Interviewer: The target is a C_GCAxxG_C_C family protein from Eubacteriales, possibly just one domain of it: MKSIEERVAEIKDKHTRGYNCAQIVLCSYAEELGIDEETLFRISEGFGAGMGGMMQTCGAVTAMFMALGLANSSGDLQACDTKPQTMKKVRELAAEFEKKNGSIVCRELKGIDTGKVLRSCDGCIEDSIRILGEYLLDD

The starting design is a 67-residue minibinder: NPRREDLSPAELATAERRAVGLAALFERYAAAVEREYGSLDSPEGRLMIAIFFIEHSDLIAEAAVLQ

Structure prediction before any mutation:
């Protein structure tokens, strides 16, 4: 099992290979999520650059939300019983990211309108890996 | 920002490898954008190119240290 620091150290190499921010965050936790990395890579592909390049919610942040669904949901297709619990964790981790960086929105984080970058893509990925790791790794 | 003289030989070698890889990645990405969007100069093509630079801004900064 990789440490959080080892996962953070891989960001630049994965970016160089062509992973987007959502793919890096989600794939970093493939072992803990119990899902093969190729599947996580594929499902997260459309979330880069704030979802298909629309610069909405940051892809690193939405990757945290996908991971929370995988980790927290019962998967009970009949009961459908864990949505409020999962959405509570989503709001908590999003708030933690927003407290640190001032936004969860790609356009704002990259300073498109203001000219002031709040956090780089690698920074958003690192922060998301750390925030998600505190939840998933329980230490 | 770190300067070239602040990096060990191993760190410089890593940055050089990443810079070469980033250039190769951009060539493949731009070709895919042209194939899917018809032109790099279309509004959509320009957006996809801008997204590449935004997403890789830290790698671009790393490569700049090598100069």
């Amino acid at each position: 099992m990789k440490s959080i620091e080892e996962r953070v150290a891989e960001i630049k190499d994965k970016h160089t290979r062509g992973y987007n921010c959502a793919q890096i965050v989600l794939c970093s936790y493939a072992e803990e999520l119990g899902i093969d990395e190729e599947t996580l890579f594929r499902i997260s592909e459309g979330f880069g650059a704030g979802m298909g390049g629309m610069m909405q919610t940051c892809g690193a942040v939405t990757a945290m939300f996908m991971a929370l669904g995988l980790a927290n949901s019962s998967g009970d297709l009949q009961a459908c019983d864990t949505k409020p619990q999962t959405m509570k964790k989503v709001r908590e981790l999003a708030a933690e990211f927003e407290k640190k960086n001032g936004s969860i929105v790609c356009r704002e984080l990259k300073g498109i309108d203001t000219g002031k970058v709040l956090r780089s893509c690698d920074g958003c990925i690192e922060d998301s890996i750390r925030i998600l790791g505190e939840y998933l790794l329980d230490d | 920002n770190p300067r070239r003289e602040d990096l060990s030989p191993a760190e410089l070698a890593t940055a050089e490898r990443r810079a070469v890889g980033l250039a190769a990645l951009f060539e493949r990405y731009a070709a895919a954008v042209e194939r899917e969007y018809g032109s790099l100069d279309s509004p959509e093509g320009r957006l996809m190119i801008a997204i590449f630079f935004i997403e890789h801004s830290d790698l671009i900064a790393e490569a700049a240290v090598l100069q």

Where do they meet?

Designer: The binder's first helix lies along target residues K12 to G18. Its second shares that stretch and also reaches the target's loop around A49 and G53, along with K110, S120 and D122. All structures and outcomes here come from computational prediction, with no assay behind them. Each mutant is compared with its parent, the best design so far.

Interviewer: Binder L47, in the second helix, only grazes target G53. Is L47R predicted to bind more tightly than the parent?

Designer: Yes, more tightly, so it becomes the parent. The arginine has no steady partner, though binder I54 now rests against target M55. Arginine may suit a partly exposed position better than leucine, but the contacts don't settle the cause.

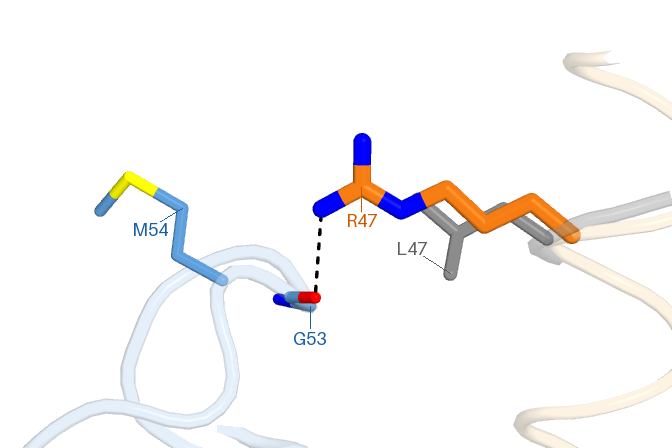
L47R beside target G53 and M54, with the old side chain gray, the new one orange and target residues blue. In every panel, a dashed line is a polar contact in that particular model; the discussion ignores those that don't recur across predictions.

Interviewer: Binder G21, in the first helix, brushes target T16. Would you class G21Y as enhancing, reducing or neutral for affinity?

Designer: Reducing, in the prediction. The tyrosine still only brushes T16, although binder R18 now leans on that threonine. The ring seems to add bulk without finding a pocket.

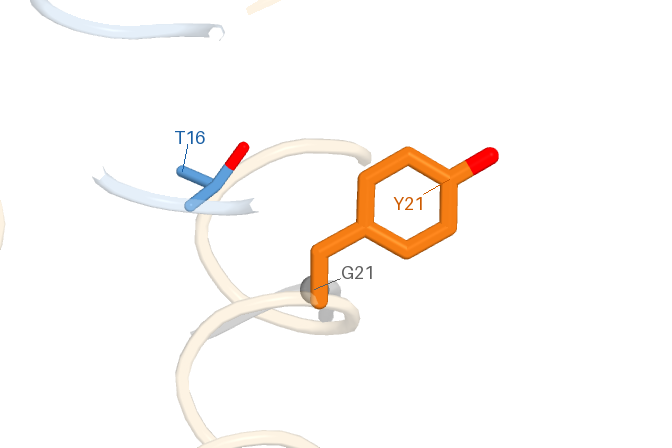
G21Y beside target T16.

Interviewer: Binder L25, a turn further on, sits against target G18. Is L25H beneficial, detrimental or neutral?

Designer: Neutral as modelled, so leucine stays. Histidine keeps the G18 contact and hydrogen-bonds to the backbone of target H15 and T16. Binder R28 bonds to the backbone of target R17, and binder E55 meets target C121, but binder D58 loses its backbone bond to target D122. Gains and costs may cancel.

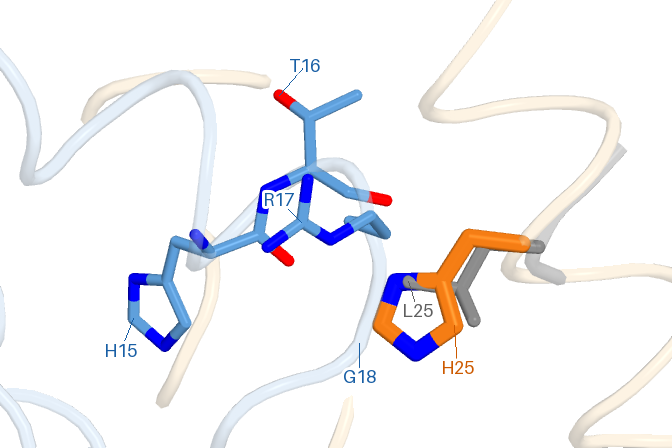
L25H with target H15, T16, R17 and G18.

Interviewer: Binder R18 lies against target K12 and D13, forming a salt bridge with D13. Is R18M a poorer binder than the parent?

Designer: Yes, it is predicted to be far poorer, with no reliable placement on the target. Methionine offers a long chain but no charge, which suggests the salt bridge helps anchor the first helix.

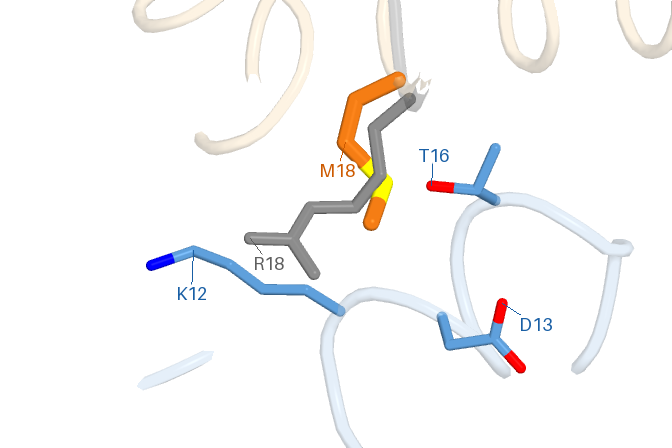
R18M with target K12, D13 and T16.

Interviewer: Binder D58, in the second helix, hydrogen-bonds to target S120 and the backbone of D122, while sitting against that aspartate's like charge. Could D58I boost binding?

Designer: No, the prediction is weaker binding. Isoleucine touches S120 and D122 but cannot hydrogen-bond through its side chain. Binder E62 gains a salt bridge to target K12, while binder R18 comes near that lysine's positive charge. The lost bonds apparently outweigh any relief from repulsion at D122.

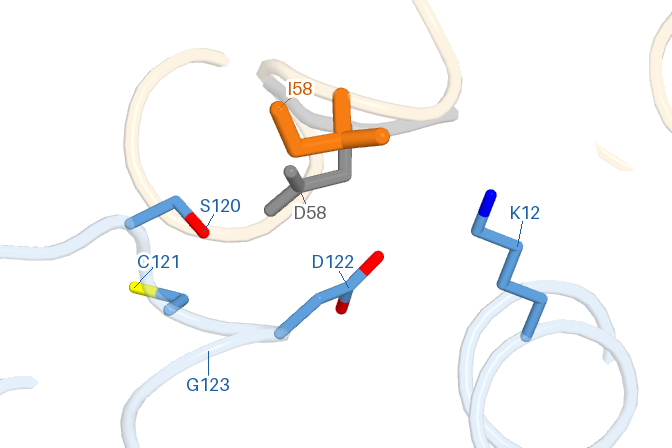
D58I with target K12 and S120 through G123.

Interviewer: Binder R17 forms a salt bridge with target D13, while L25 and D58 have the contacts we described. Do R17Y, L25M and D58Q together tighten binding?

Designer: No, predicted binding is far weaker, and no dependable pose emerges. Removing the salt bridge is a plausible cause, but with simultaneous mutations the blame cannot be assigned.

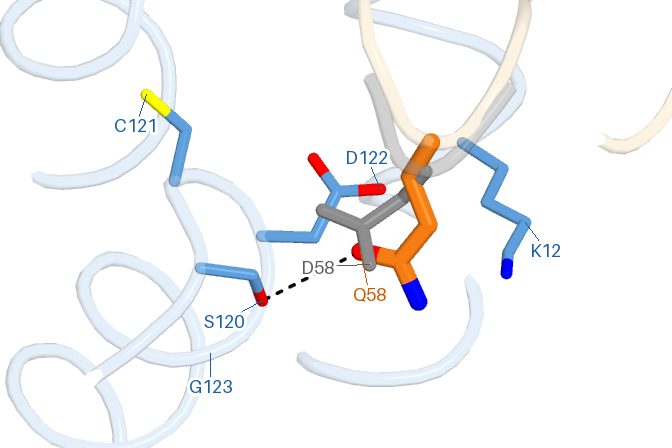
D58Q with target K12 and S120 through G123.

Interviewer: Binder P9, at the start of the first helix, has no lasting contact with the target. How would you classify P9R?

Designer: Neutral for predicted affinity, and it isn't kept. Arginine finds no partner either, probably because the position is too far from the interface.

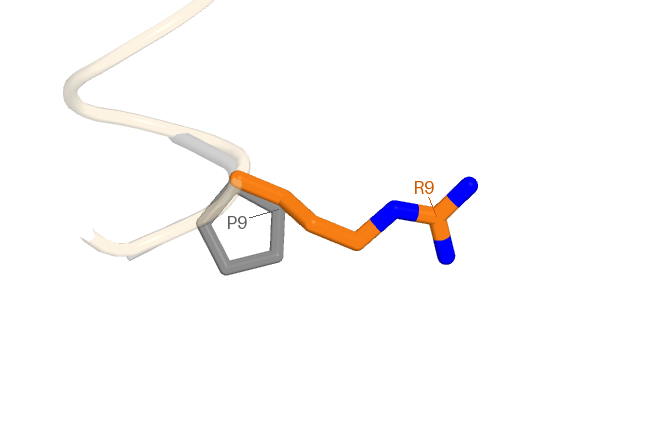
P9R, with no target residue near enough to draw.

Interviewer: Binder E55, in the second helix, hydrogen-bonds to the backbone of target A49. Which label fits E55I?

Designer: Detrimental, by the prediction. Isoleucine rests against A49, but the bond is gone. Exposed loop backbone needs polar partners, and covering it with hydrocarbon is likely a poor trade.

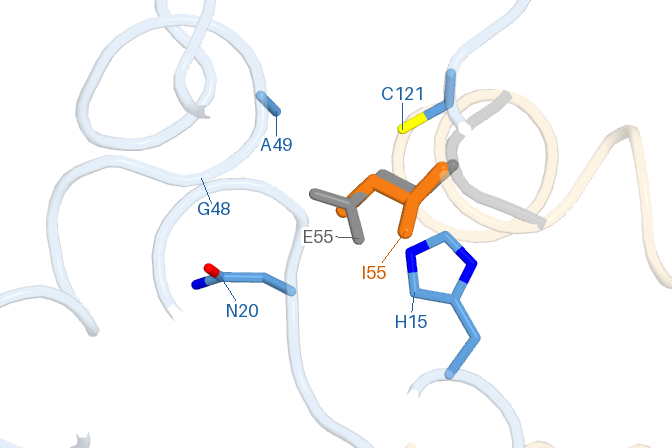
E55I with target H15, N20, G48, A49 and C121.

Interviewer: Back at binder L25, against target G18, does L25I make a poorer binder?

Designer: Yes, a poorer one is predicted, even though isoleucine touches target T16, R17 and G18. Branching close to the backbone may fit awkwardly here, and it brings none of histidine's hydrogen bonds to compensate.

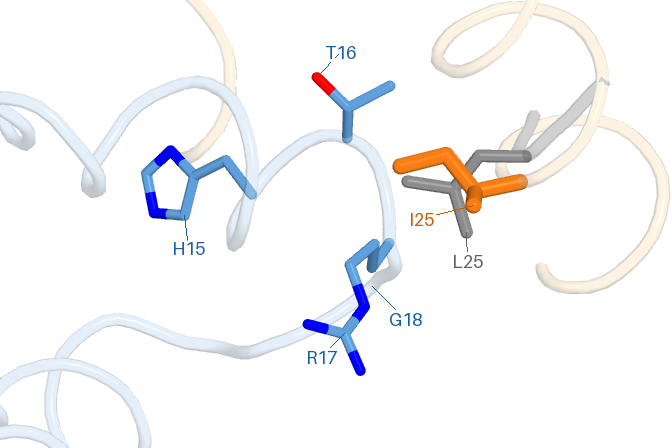
L25I with target H15, T16, R17 and G18.

Interviewer: Binder R28, in the first helix, makes only glancing contact with target R17. Could R28W strengthen binding?

Designer: No, expected binding drops sharply, and the complex has no trustworthy pose. That slight contact hardly explains it. Tryptophan may be too bulky, and it cannot match arginine's flexible reach toward the target backbone, seen in the L25H mutant.

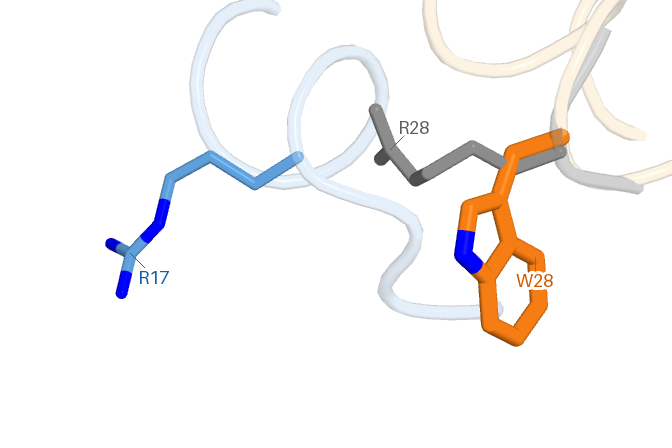
R28W overlaid on the parent's pose, beside target R17.

Interviewer: Binder L25 still rests on target G18. Does L25N bind more tightly than the parent?

Designer: Yes, it is predicted to, and it joins L47R in the new parent. Asparagine lies against target T16 and hydrogen-bonds to the backbone of H15 and T16. As with histidine, binder R28 bonds to target R17's backbone, binder E55 meets target C121, and binder D58 loses its backbone bond to target D122. Since histidine makes the same bonds without a gain, the smaller amide may simply fit with less strain.

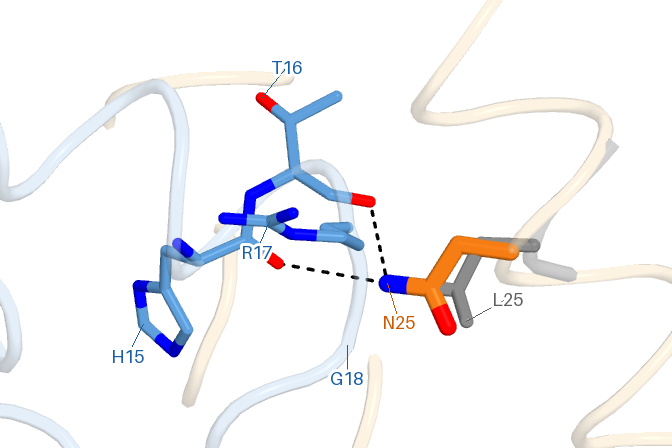
L25N with target H15, T16, R17 and G18.

Interviewer: In this parent's second helix, R47 hydrogen-bonds to the backbone of target G53, H56 sits against target H15, and L59 covers target K12, H15 and T16. How do you classify R47L, H56N and L59D together?

Designer: Strongly affinity-reducing, as computed. Leucine loses the G53 bond, and asparagine scarcely reaches H15. The aspartate touches T16 and forms a salt bridge with K12, but also approaches the negative D122. Binder N25 loses its bond to target H15, among other shifts. Thinner packing around H15 could matter, though no mutation can be singled out.

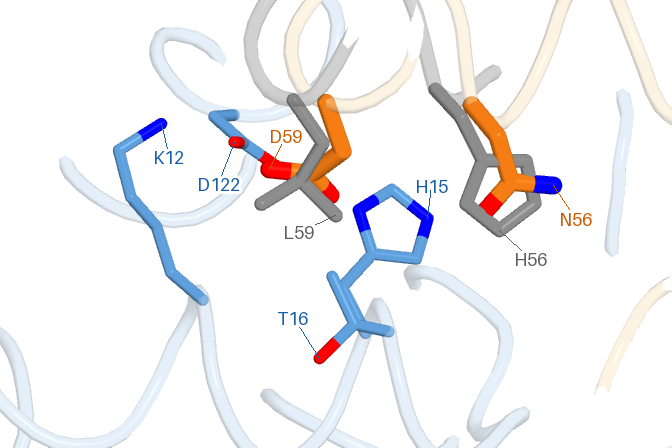
L59D and H56N with target K12, H15, T16 and D122.

Interviewer: Binder N1, in the terminal loop, and A15, in the first helix, make no steady contact, while L59 covers target K12, H15 and T16. What label goes on N1G, A15Y and L59P together?

Designer: Beneficial in the prediction, so all are carried forward. The glycine and tyrosine stay clear of the target, and proline rests on H15 and T16. Binder R18 now packs against target D13 and T16, and binder N25 against target R17, though N25 loses its H15 bond. Binder E55 trades its A49 bond and C121 contact for bonds with target H15 and N20. Proline might reshape the helix and reseat its neighbors, but its share of the gain is unknown.

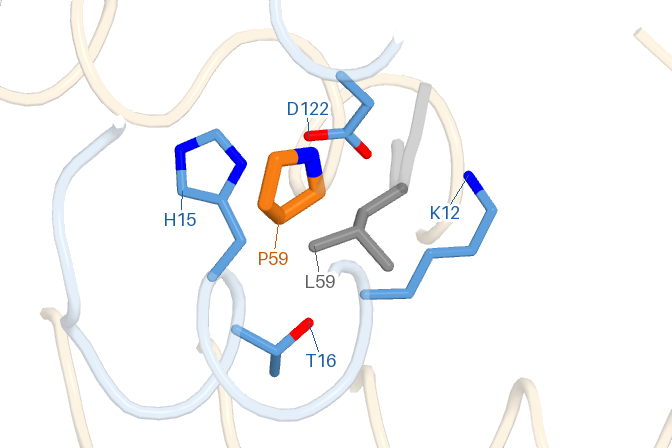
L59P with target K12, H15, T16 and D122.

Interviewer: Binder G21 brushes target T16. Binder E55 has those new bonds and lies against target N20, G48 and A49. Binder D58 touches target C121 and D122, again bonding to the latter's backbone. Is the mutant with G21I, E55A and D58E a poorer binder?

Designer: Yes, far poorer by prediction, with no convincing pose. Alanine cannot reach as glutamate does, and the other mutations add bulk where space may be limited. Any of them could contribute.

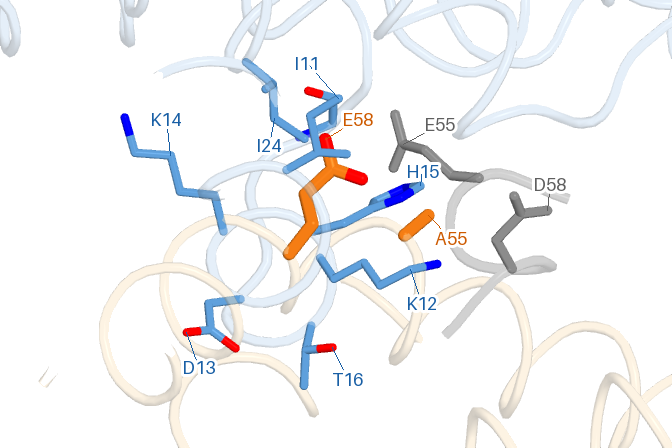
D58E and E55A overlaid on the parent's pose, with target I11 through T16, N20 and I24.

Interviewer: Binder E62, in the second helix, just grazes target K12. Could E62Q improve binding?

Designer: No, modelled binding falls steeply. Glutamine has no steady contact. Binder R18 loses its packing on target D13 and T16, and binder I54 leaves target A49, although binder L22 and N25 gain contact with T16 and R47 bonds to target G53. The negative charge near K12 may help position the binder, but so faint a contact leaves the size of the loss unexplained.

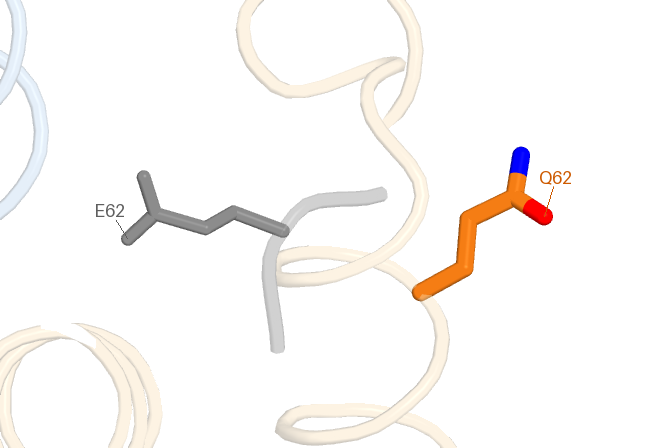
E62Q, with the parent laid onto the mutant's pose and no target residue near enough to draw.

Interviewer: Binder R28 hydrogen-bonds to target R17's backbone, E55 to target H15 and N20, and D58 to target D122's backbone. Do R28K, E55L and D58E together give tighter binding?

Designer: No, far weaker binding is predicted. Lysine hardly reaches R17, and leucine touches target A49 and C121 without those bonds. The new glutamate pairs with target K12 and bonds to S120, yet stays near D122's charge. Binder I54 and S57 also lose their bonds to target K110. The loss of polar anchors probably outweighs the new salt bridge, though the mutations cannot be separated.

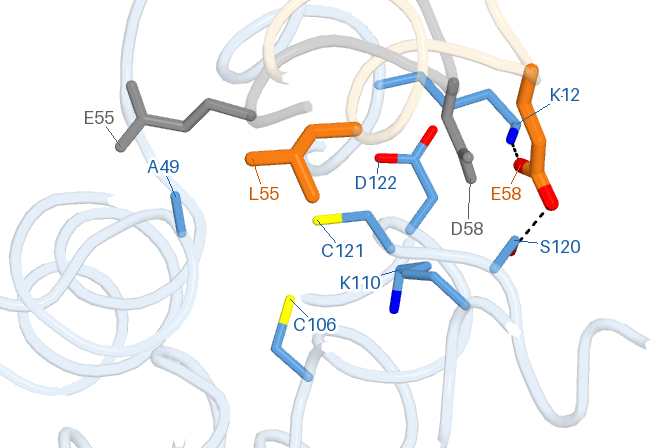
E55L and D58E with target K12, A49, C106, K110 and S120 through D122.

Interviewer: Which design comes out best overall?

Designer: The one carrying N1G, A15Y, L25N, L47R and L59P. It is predicted to bind far better than the start, with a confidently modelled interface: GPRREDLSPAELATYERRAVGLAANFERYAAAVEREYGSLDSPEGRRMIAIFFIEHSDPIAEAAVLQ

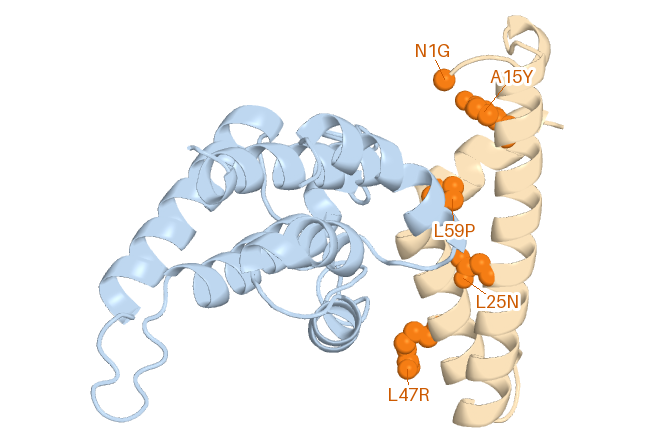
The final complex, with the target pale blue, the binder pale orange and the mutated side chains as orange spheres.

Interviewer: What does this target want from a binder?

Designer: The predictions favor polar anchors around modest packing. On the first helix, that means arginines at 17 and 18 to pair with target D13, with the clearer evidence for 18. It also means a small amide at 25 and arginine at 28, bonding to the backbone of target T16 and R17.

On the second helix, they favor glutamate at 55 by target N20, aspartate at 58 by the backbone of target D122, and glutamate at 62 near target K12. Arginine is preferred to leucine at 47, for unclear reasons. Binder I51 and I54 supply hydrophobic packing on the target's A49 to M55 loop, I54 and S57 bond to target K110, and H56 and P59 cover target H15, though none of these is tested alone.

The predictions argue against large rings at 21 or 28, isoleucine at 25, removing the charge at 18 or 62, and trading hydrogen bonds at 55 or 58 for hydrophobic contact.